# A nanobody against an HCP-like protein from Diversispora epigaea

Our target was an HCP-like protein from the fungus Diversispora epigaea, possibly just one domain of it. The site was a set of helices and connecting loops, where aromatic side chains lay among polar and charged ones.

The target sequence: MENKNKTINIEEEEFSEGGSSDGQYNLGCCYENGLGTTKDEGKAFQWYLKSAEGGNLKGQFKLGTFYFSGIGIIKDEEKAIQYYMKSAEGGHLNGQFFLGCCYHYGIGTIENEEKAFQWYLKSAEGGSQLG

The starting nanobody, 123 residues long: QVQLVESGGGLVQAGGSLRLSCAASESISSFSVMGWFRQAPGPEREFVATILIRNDNTYYRNSVKGRFTISRDNAKNTVYLQMNNMKPEDTAVYYCAAGSNYYPLVPEEFDYWGQGTQVTVSS

Here is the predicted structure of the unmutated complex.
């Protein structure tokens, strides 16, 4: 257990100082899921934030999900949709789908069926999985 | 084999109240999200209300905010939907659902579903 924490601290330092936004995203996933470390959603949030600020679409989507769920941070639906929108505008398929859901059900924004349809369509056209 | 069993549906007058219950066959603490979807005449199941089991954060479609309240009782492995000031447009089959992730609006992300209970609101 302490050995895992020391290993993770070395990896954190490596990713924090010279890592890519993909590496920052992966470290967030490790803390979120307890992979090689004790699960720590607060640290997961911090790494997803760094990843998102570096433009990583998956990091932006995860940050939106953390704000939406209130896991690792206090729930904030308006910030959730802002990050979903960044992810969606970059082409992230789940970001597009979840932005569509926010417009569909009026979560963090005024309900708007036309915008919901447009984002669902983009998600479906890009990947055909959720949209 | 998780089973979800809904109860409490039926006929209610507009403006009235019903309380739905969803009993799980195992501890609800094993799920990440539980909640309620509904299907009116037509093909689409619609999000109504969900609760994240870990932190009790709740989510409501806009048309039911302030009228419906989702809650849970871990000791009874049960999630409730209190439906007040009901309207004819609330008429639907209501489904209980449970899932293992944190996507509380997306029916495709829910792993387990009840059989549904009819709720009819008469004017």
């Amino acid at each position: 257990m302490e050995n895992k924490n020391k290993t993770i601290n070395i990896e954190e330092e490596e990713f924090s100082e010279g890592g890519s936004s993909d590496g920052q995203y992966n470290l967030g996933c490790c803390y979120e899921n307890g992979l090689g470390t004790t699960k720590d959603e607060g640290k997961a949030f911090q790494w997803y934030l760094k990843s998102a600020e570096g433009g990583n679409l998956k990091g932006q989507f995860k940050l939106g999900t953390f704000y939406f769920s209130g896991i690792g941070i206090i729930k904030d639906e308006e910030k959730a949709i802002q990050y979903y929108m960044k992810s969606a505008e970059g082409g992230h398929l789940n970001g597009q789908f979840f932005l569509g859901c926010c417009y569909h059900y009026g979560i963090g924004t005024i309900e708007n069926e036309e915008k919901a349809f447009q984002w669902y369509l983009k998600s479906a056209e890009g990947g055909s999985q959720l949209g | 084999q998780v089973q979800l069993v809904e109860s409490g549906g039926g006929l209610v007058q507009a403006g009235g109240s019903l309380r739905l219950s969803c009993a799980a066959s195992e501890s609800i603490s094993s799920f990440s999200v539980m909640g309620w979807f509904r299907q009116a005449p037509g093909p689409e199941r619609e999000f109504v209300a969900t609760i994240l089991i870990r932190n009790d954060n709740t989510y409501y479609r806009n048309s039911v905010k302030g009228r419906f309240t989702i809650s849970r009782d871990n000791a009874k492995n049960t999630v409730y939907l209190q439906m007040n000031n009901m309207k004819p447009e609330d008429t639907a089959v209501y489904y209980c659902a449970a899932g293992s992730n944190y996507y509380p609006l997306v029916p495709e992300e829910f792993d387990y579903w009840g059989q549904g209970t009819q709720v009819t609101v008469s004017s």

Every structure and binding outcome here came from computational prediction, with nothing measured. Residues were numbered sequentially along each chain, without an antibody numbering scheme.

At the start, the binder's CDR2 lay along target residues F68 to G70 and K75, its CDR3 covered target F61, F68, I71, F97 and F98, and its framework met target Y105. Each mutant was built on, and compared with, the best design so far, which I'll call the incumbent.

## CDR2 and CDR3 around target F68

We began in CDR3 with P104A, which was about level with the incumbent by the score. The proline had packed against target F68, whereas alanine made no lasting contact. Elsewhere, binder Y59 reached target E77 and binder Y102 formed hydrogen bonds with target T65 and S69, perhaps offsetting the loss. The proline stayed.

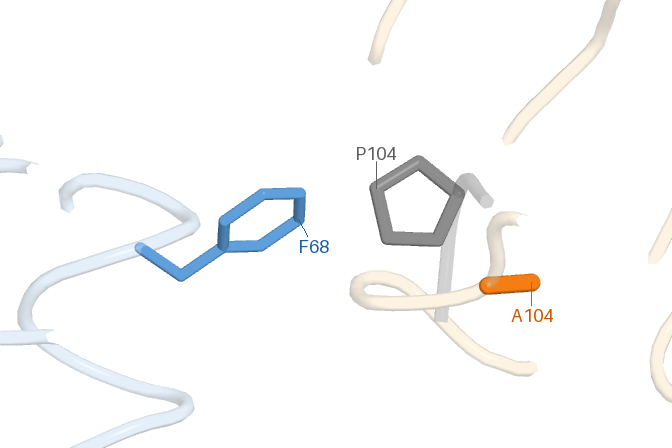
P104A beside target F68, with the old side chain in gray, the new one in orange and the target in blue. Only one of the repeated predictions is pictured each time, with dashes for its possible hydrogen bonds; the text goes by what most predictions agree on, which may be fewer bonds.

P104I, at the same position, was inferior by the score. The complex could not be placed with confidence, so we had no new contacts to read. Isoleucine branches right beside the backbone, and that shape may have fitted poorly where proline had met target F68.

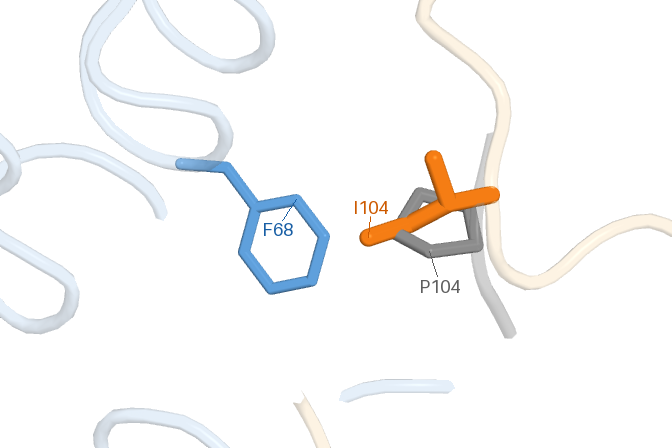
P104I beside target F68.

Y59L in CDR2, together with Y103L in CDR3, was far inferior by the score. Binder Y59 had hydrogen-bonded to the backbone of target F68 and S69 and rested against F68 and K75, while binder Y103 lay on target F61 and F98. Leucine offers neither a hydroxyl nor a flat ring, but with two mutations and no reliable pose, neither could be singled out.

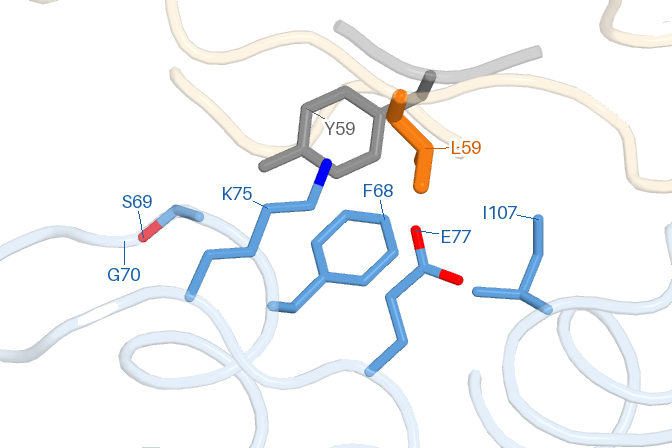
Y59L with target F68, S69, K75 and E77.

Y59S with P104L proved superior by the score and became the incumbent. Serine gave up the tyrosine's backbone hydrogen bonds, stayed against target F68 and hydrogen-bonded to target K75. Leucine covered both target F68 and S69, where proline had reached only F68. Around them, binder E46, L52 and N62 picked up target Y105, I71 and G106 respectively, while binder N55 and T58 each lost a hydrogen bond. Shrinking one side chain may have made room for enlarging the other, though the credit belonged to the pair.

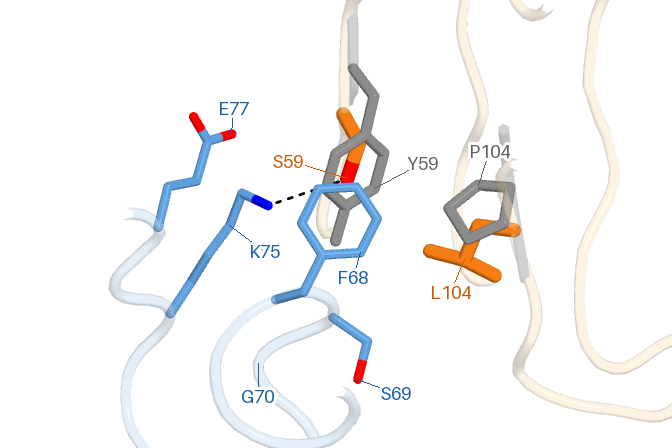
Y59S and P104L with target F68, S69, G70 and K75.

## The loops around target S69, I71 and E41

By the score, L52R in CDR2 was far inferior. Leucine had sat against target S69 and I71, and with arginine no dependable pose emerged. A long, charged side chain probably suited that snug, partly nonpolar spot badly.

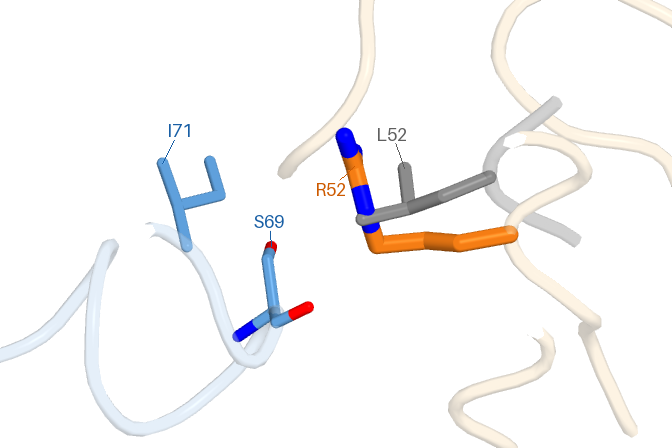
L52R with target S69 and I71.

Combining L52R with Y102N in CDR3 also gave a far inferior mutant by the score, again without a trustworthy pose. Both original residues had touched target I71, and both replacements were more polar. Since L52R alone had caused a large drop, this told us little about the asparagine.

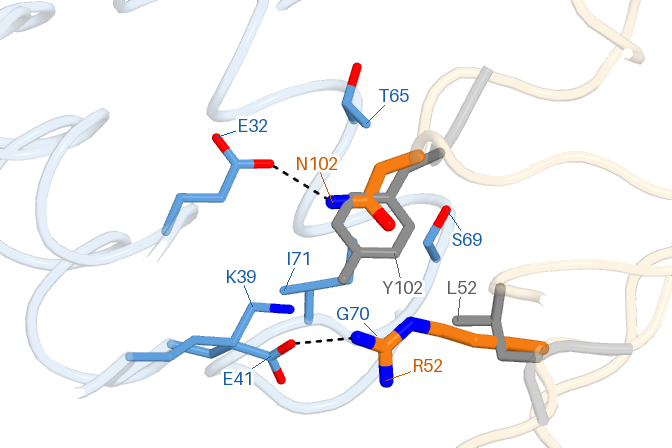
Y102N and L52R with target E41, T65, S69 and I71.

Y102N by itself was inferior by the score. The tyrosine had packed against target I71, but asparagine only grazed I71, E32 and T65, and binder R54 came near the like-charged target K39. A small amide apparently could not replace the broad surface of the ring.

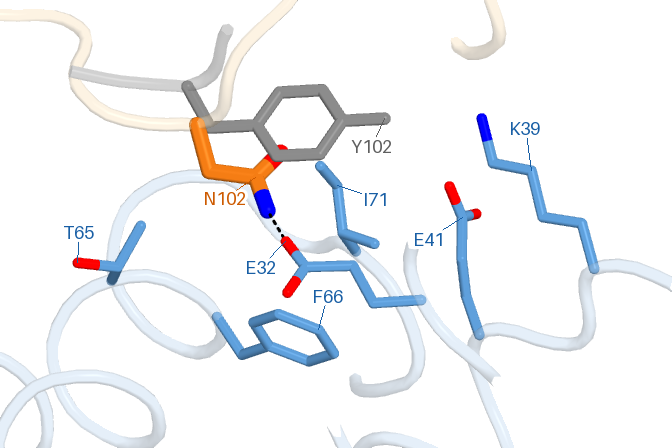
Y102N with target E32, K39, T65 and I71.

The mutant carrying N57D in CDR2 and Y103F in CDR3 came out far inferior by the score, and its placement was uncertain. Binder N57 had hydrogen-bonded to the backbone of target S69, and aspartate lacks its amide donor. Phenylalanine kept the kind of ring that had lain on target F61 and F98, but dropped the hydroxyl. Either change could have been responsible.

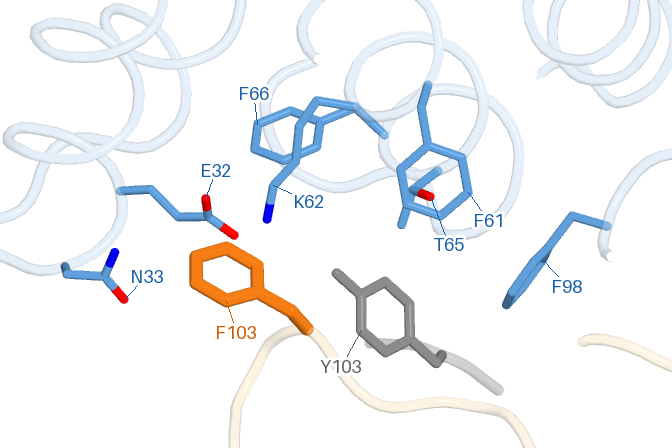
Y103F, laid onto the earlier design's pose, with target F61, K62, T65 and F98.

R54L in CDR2 with Y102W in CDR3 was far inferior to the incumbent by the score. Leucine could not keep the arginine's salt bridge to target E41, and tryptophan put a bulkier ring where tyrosine had met target I71. With no convincing pose, we couldn't separate the two effects.

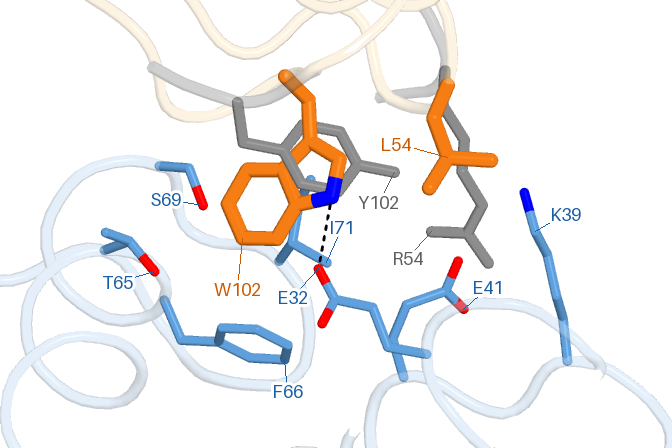
Y102W and R54L with target K39, E41 and I71.

## CDR1 and the margins of the interface

V33A, in CDR1, was superior by the score and was carried forward. Neither valine nor alanine made steady contact with the target, so the contacts did not explain the gain. The smaller side chain might have let neighbouring binder loops settle differently, but that was conjecture.

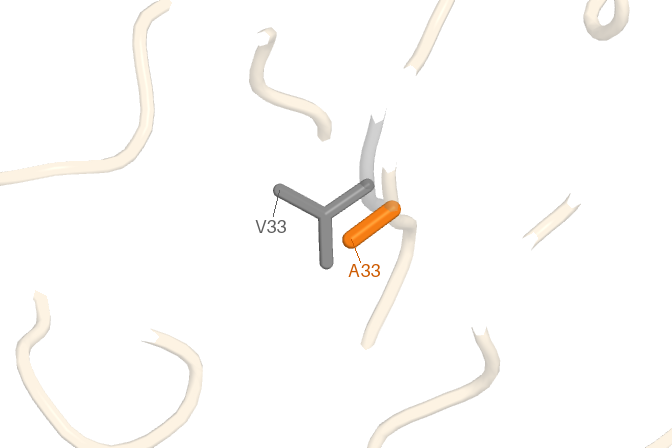
V33A, with no target residue close enough to be drawn.

On this background, L52R was far inferior by the score. This time we had a pose: arginine still lay against target S69 and I71, as leucine had, and added a salt bridge to target E41. Binder Y102 gained a backbone hydrogen bond to target S69, while binder L105 lost touch with target C101. New polar contacts evidently did not guarantee a better design, perhaps because fitting arginine in disturbed the packing.

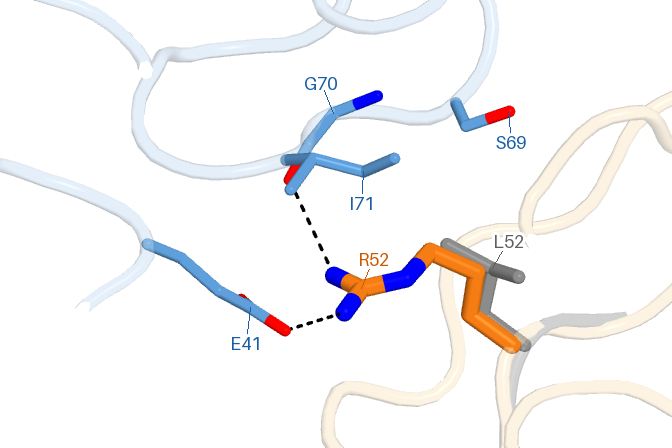
L52R with target E41, S69 and I71.

Y102N, made on the same incumbent, was inferior by the score. Here the tyrosine had both packed against target I71 and hydrogen-bonded to target E41, and asparagine kept only the I71 contact. Both of its solo appearances suggested that it was too short to do the tyrosine's job.

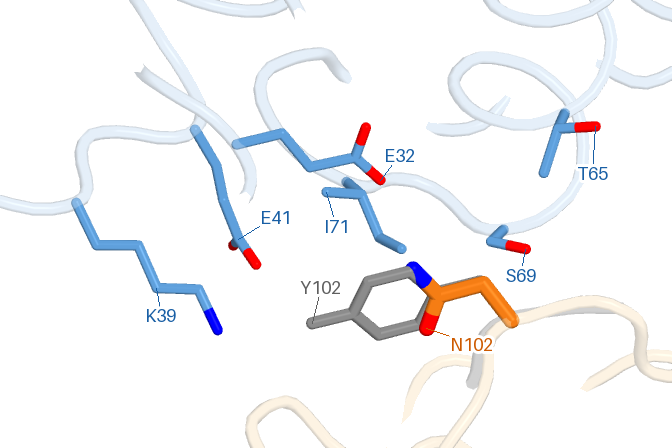
Y102N with target E41, T65 and I71.

E109W, farther along CDR3, was essentially indistinguishable from the incumbent by the score. Glutamate had touched target L130, and tryptophan found no steady partner. That contact seemed to matter little, and a large hydrophobic ring brought no gain. We kept the glutamate.

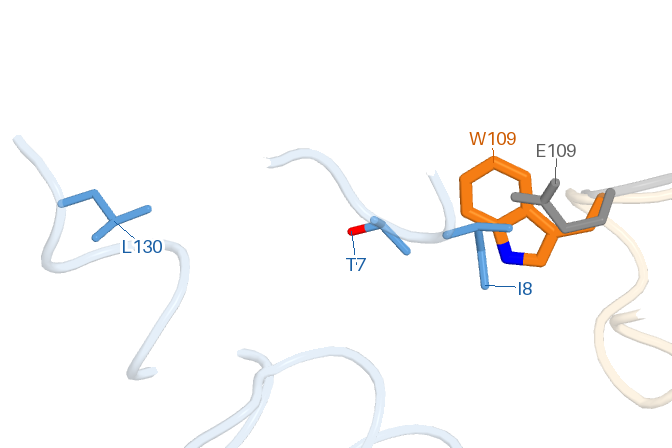
E109W with target T7, I8 and L130.

## CDR2 from target K39 to K75

With R54A, we had a mutant superior by the score, and a new incumbent. Arginine had formed a salt bridge with target E41, but had also sat near the positive charge of target K39. Alanine had neither interaction, and binder L105 gained contact with target I107. Relieving the repulsion may have outweighed losing the bridge. This also made the lost bridge a less likely explanation for the earlier R54L and Y102W result.

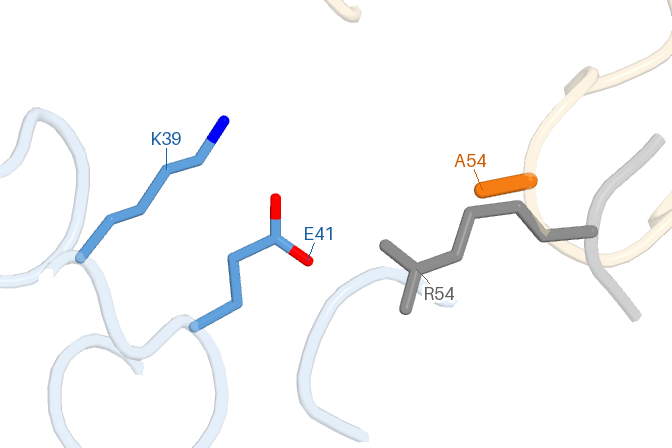
R54A with target K39 and E41.

S59Y, which restored the starting residue, was far inferior by the score. Serine had touched target F68 and hydrogen-bonded to target K75, and the tyrosine mutant gave no credible pose. Tyrosine had been accommodated when binder position 104 was proline or alanine, so it may now have been competing with binder L104 for room at target F68. Positions 33 and 54 had changed too, so that remained an inference.

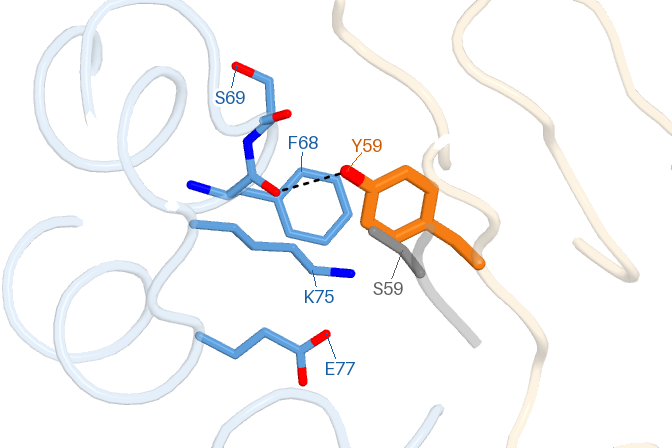
S59Y with target F68, S69, K75 and E77.

L52R on the incumbent carrying R54A was far inferior by the score. Arginine again kept leucine's contacts with target S69 and I71 and bridged to target E41. However, binder Y103 lost a hydrogen bond to target K62, and binder L104 came off target S69. With binder R54 gone, repulsion between the two arginines could not be the general explanation, and poor fit at position 52 seemed likelier.

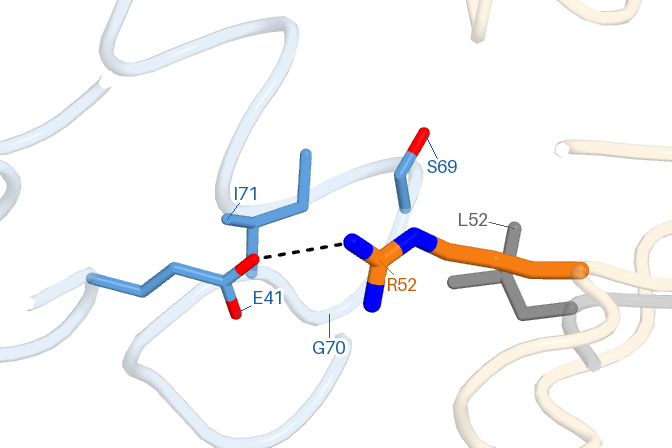
L52R with target E41, S69, G70 and I71.

## The interface as a whole

The best design carried V33A, R54A, Y59S and P104L. It was far superior to the start by the score, and its predicted interface was moderately confident.

Its sequence: QVQLVESGGGLVQAGGSLRLSCAASESISSFSAMGWFRQAPGPEREFVATILIANDNTSYRNSVKGRFTISRDNAKNTVYLQMNNMKPEDTAVYYCAAGSNYYLLVPEEFDYWGQGTQVTVSS

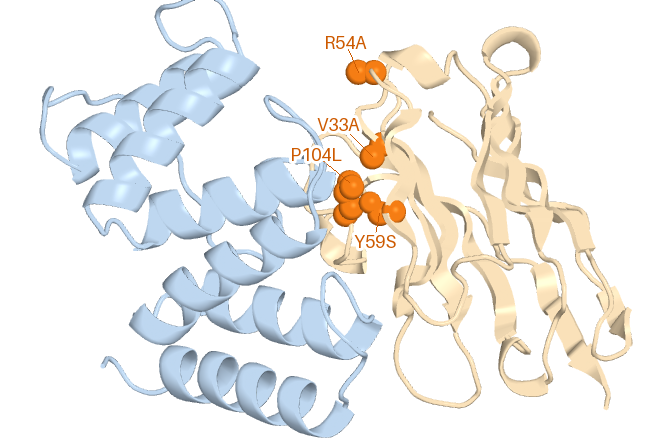
The whole final complex, with the target in pale blue, the binder in pale orange and the side chains that differ from the start as orange spheres.

So what did this target want from a binder? The predictions favored hydrophobic and aromatic CDR3 side chains across its aromatic surface: binder Y102 on target I71, Y103 on target F61 and F98, L104 and L105 on target F68, and V106 on target F97 and F98. In CDR2, they favored leucine at 52 against target S69 and I71, and a small, polar serine at 59 bonding to target K75, in partnership with binder L104. Binder N55 and N57 supplied hydrogen bonds to the target backbone.

The framework contributed too, although it was never varied. Binder E46, F47, R61 and N62 gathered around target Y105, while binder R61 and K65 formed salt bridges with target E111 and E77 respectively.

Alanine was preferred to the original residues at binder positions 33 and 54. The predictions argued against arginine at 52, asparagine at 102, tyrosine at 59 alongside L104, and isoleucine at 104 alongside Y59. Above all, they favored close packing around target F68, S69 and I71 over reaching for a salt bridge to target E41.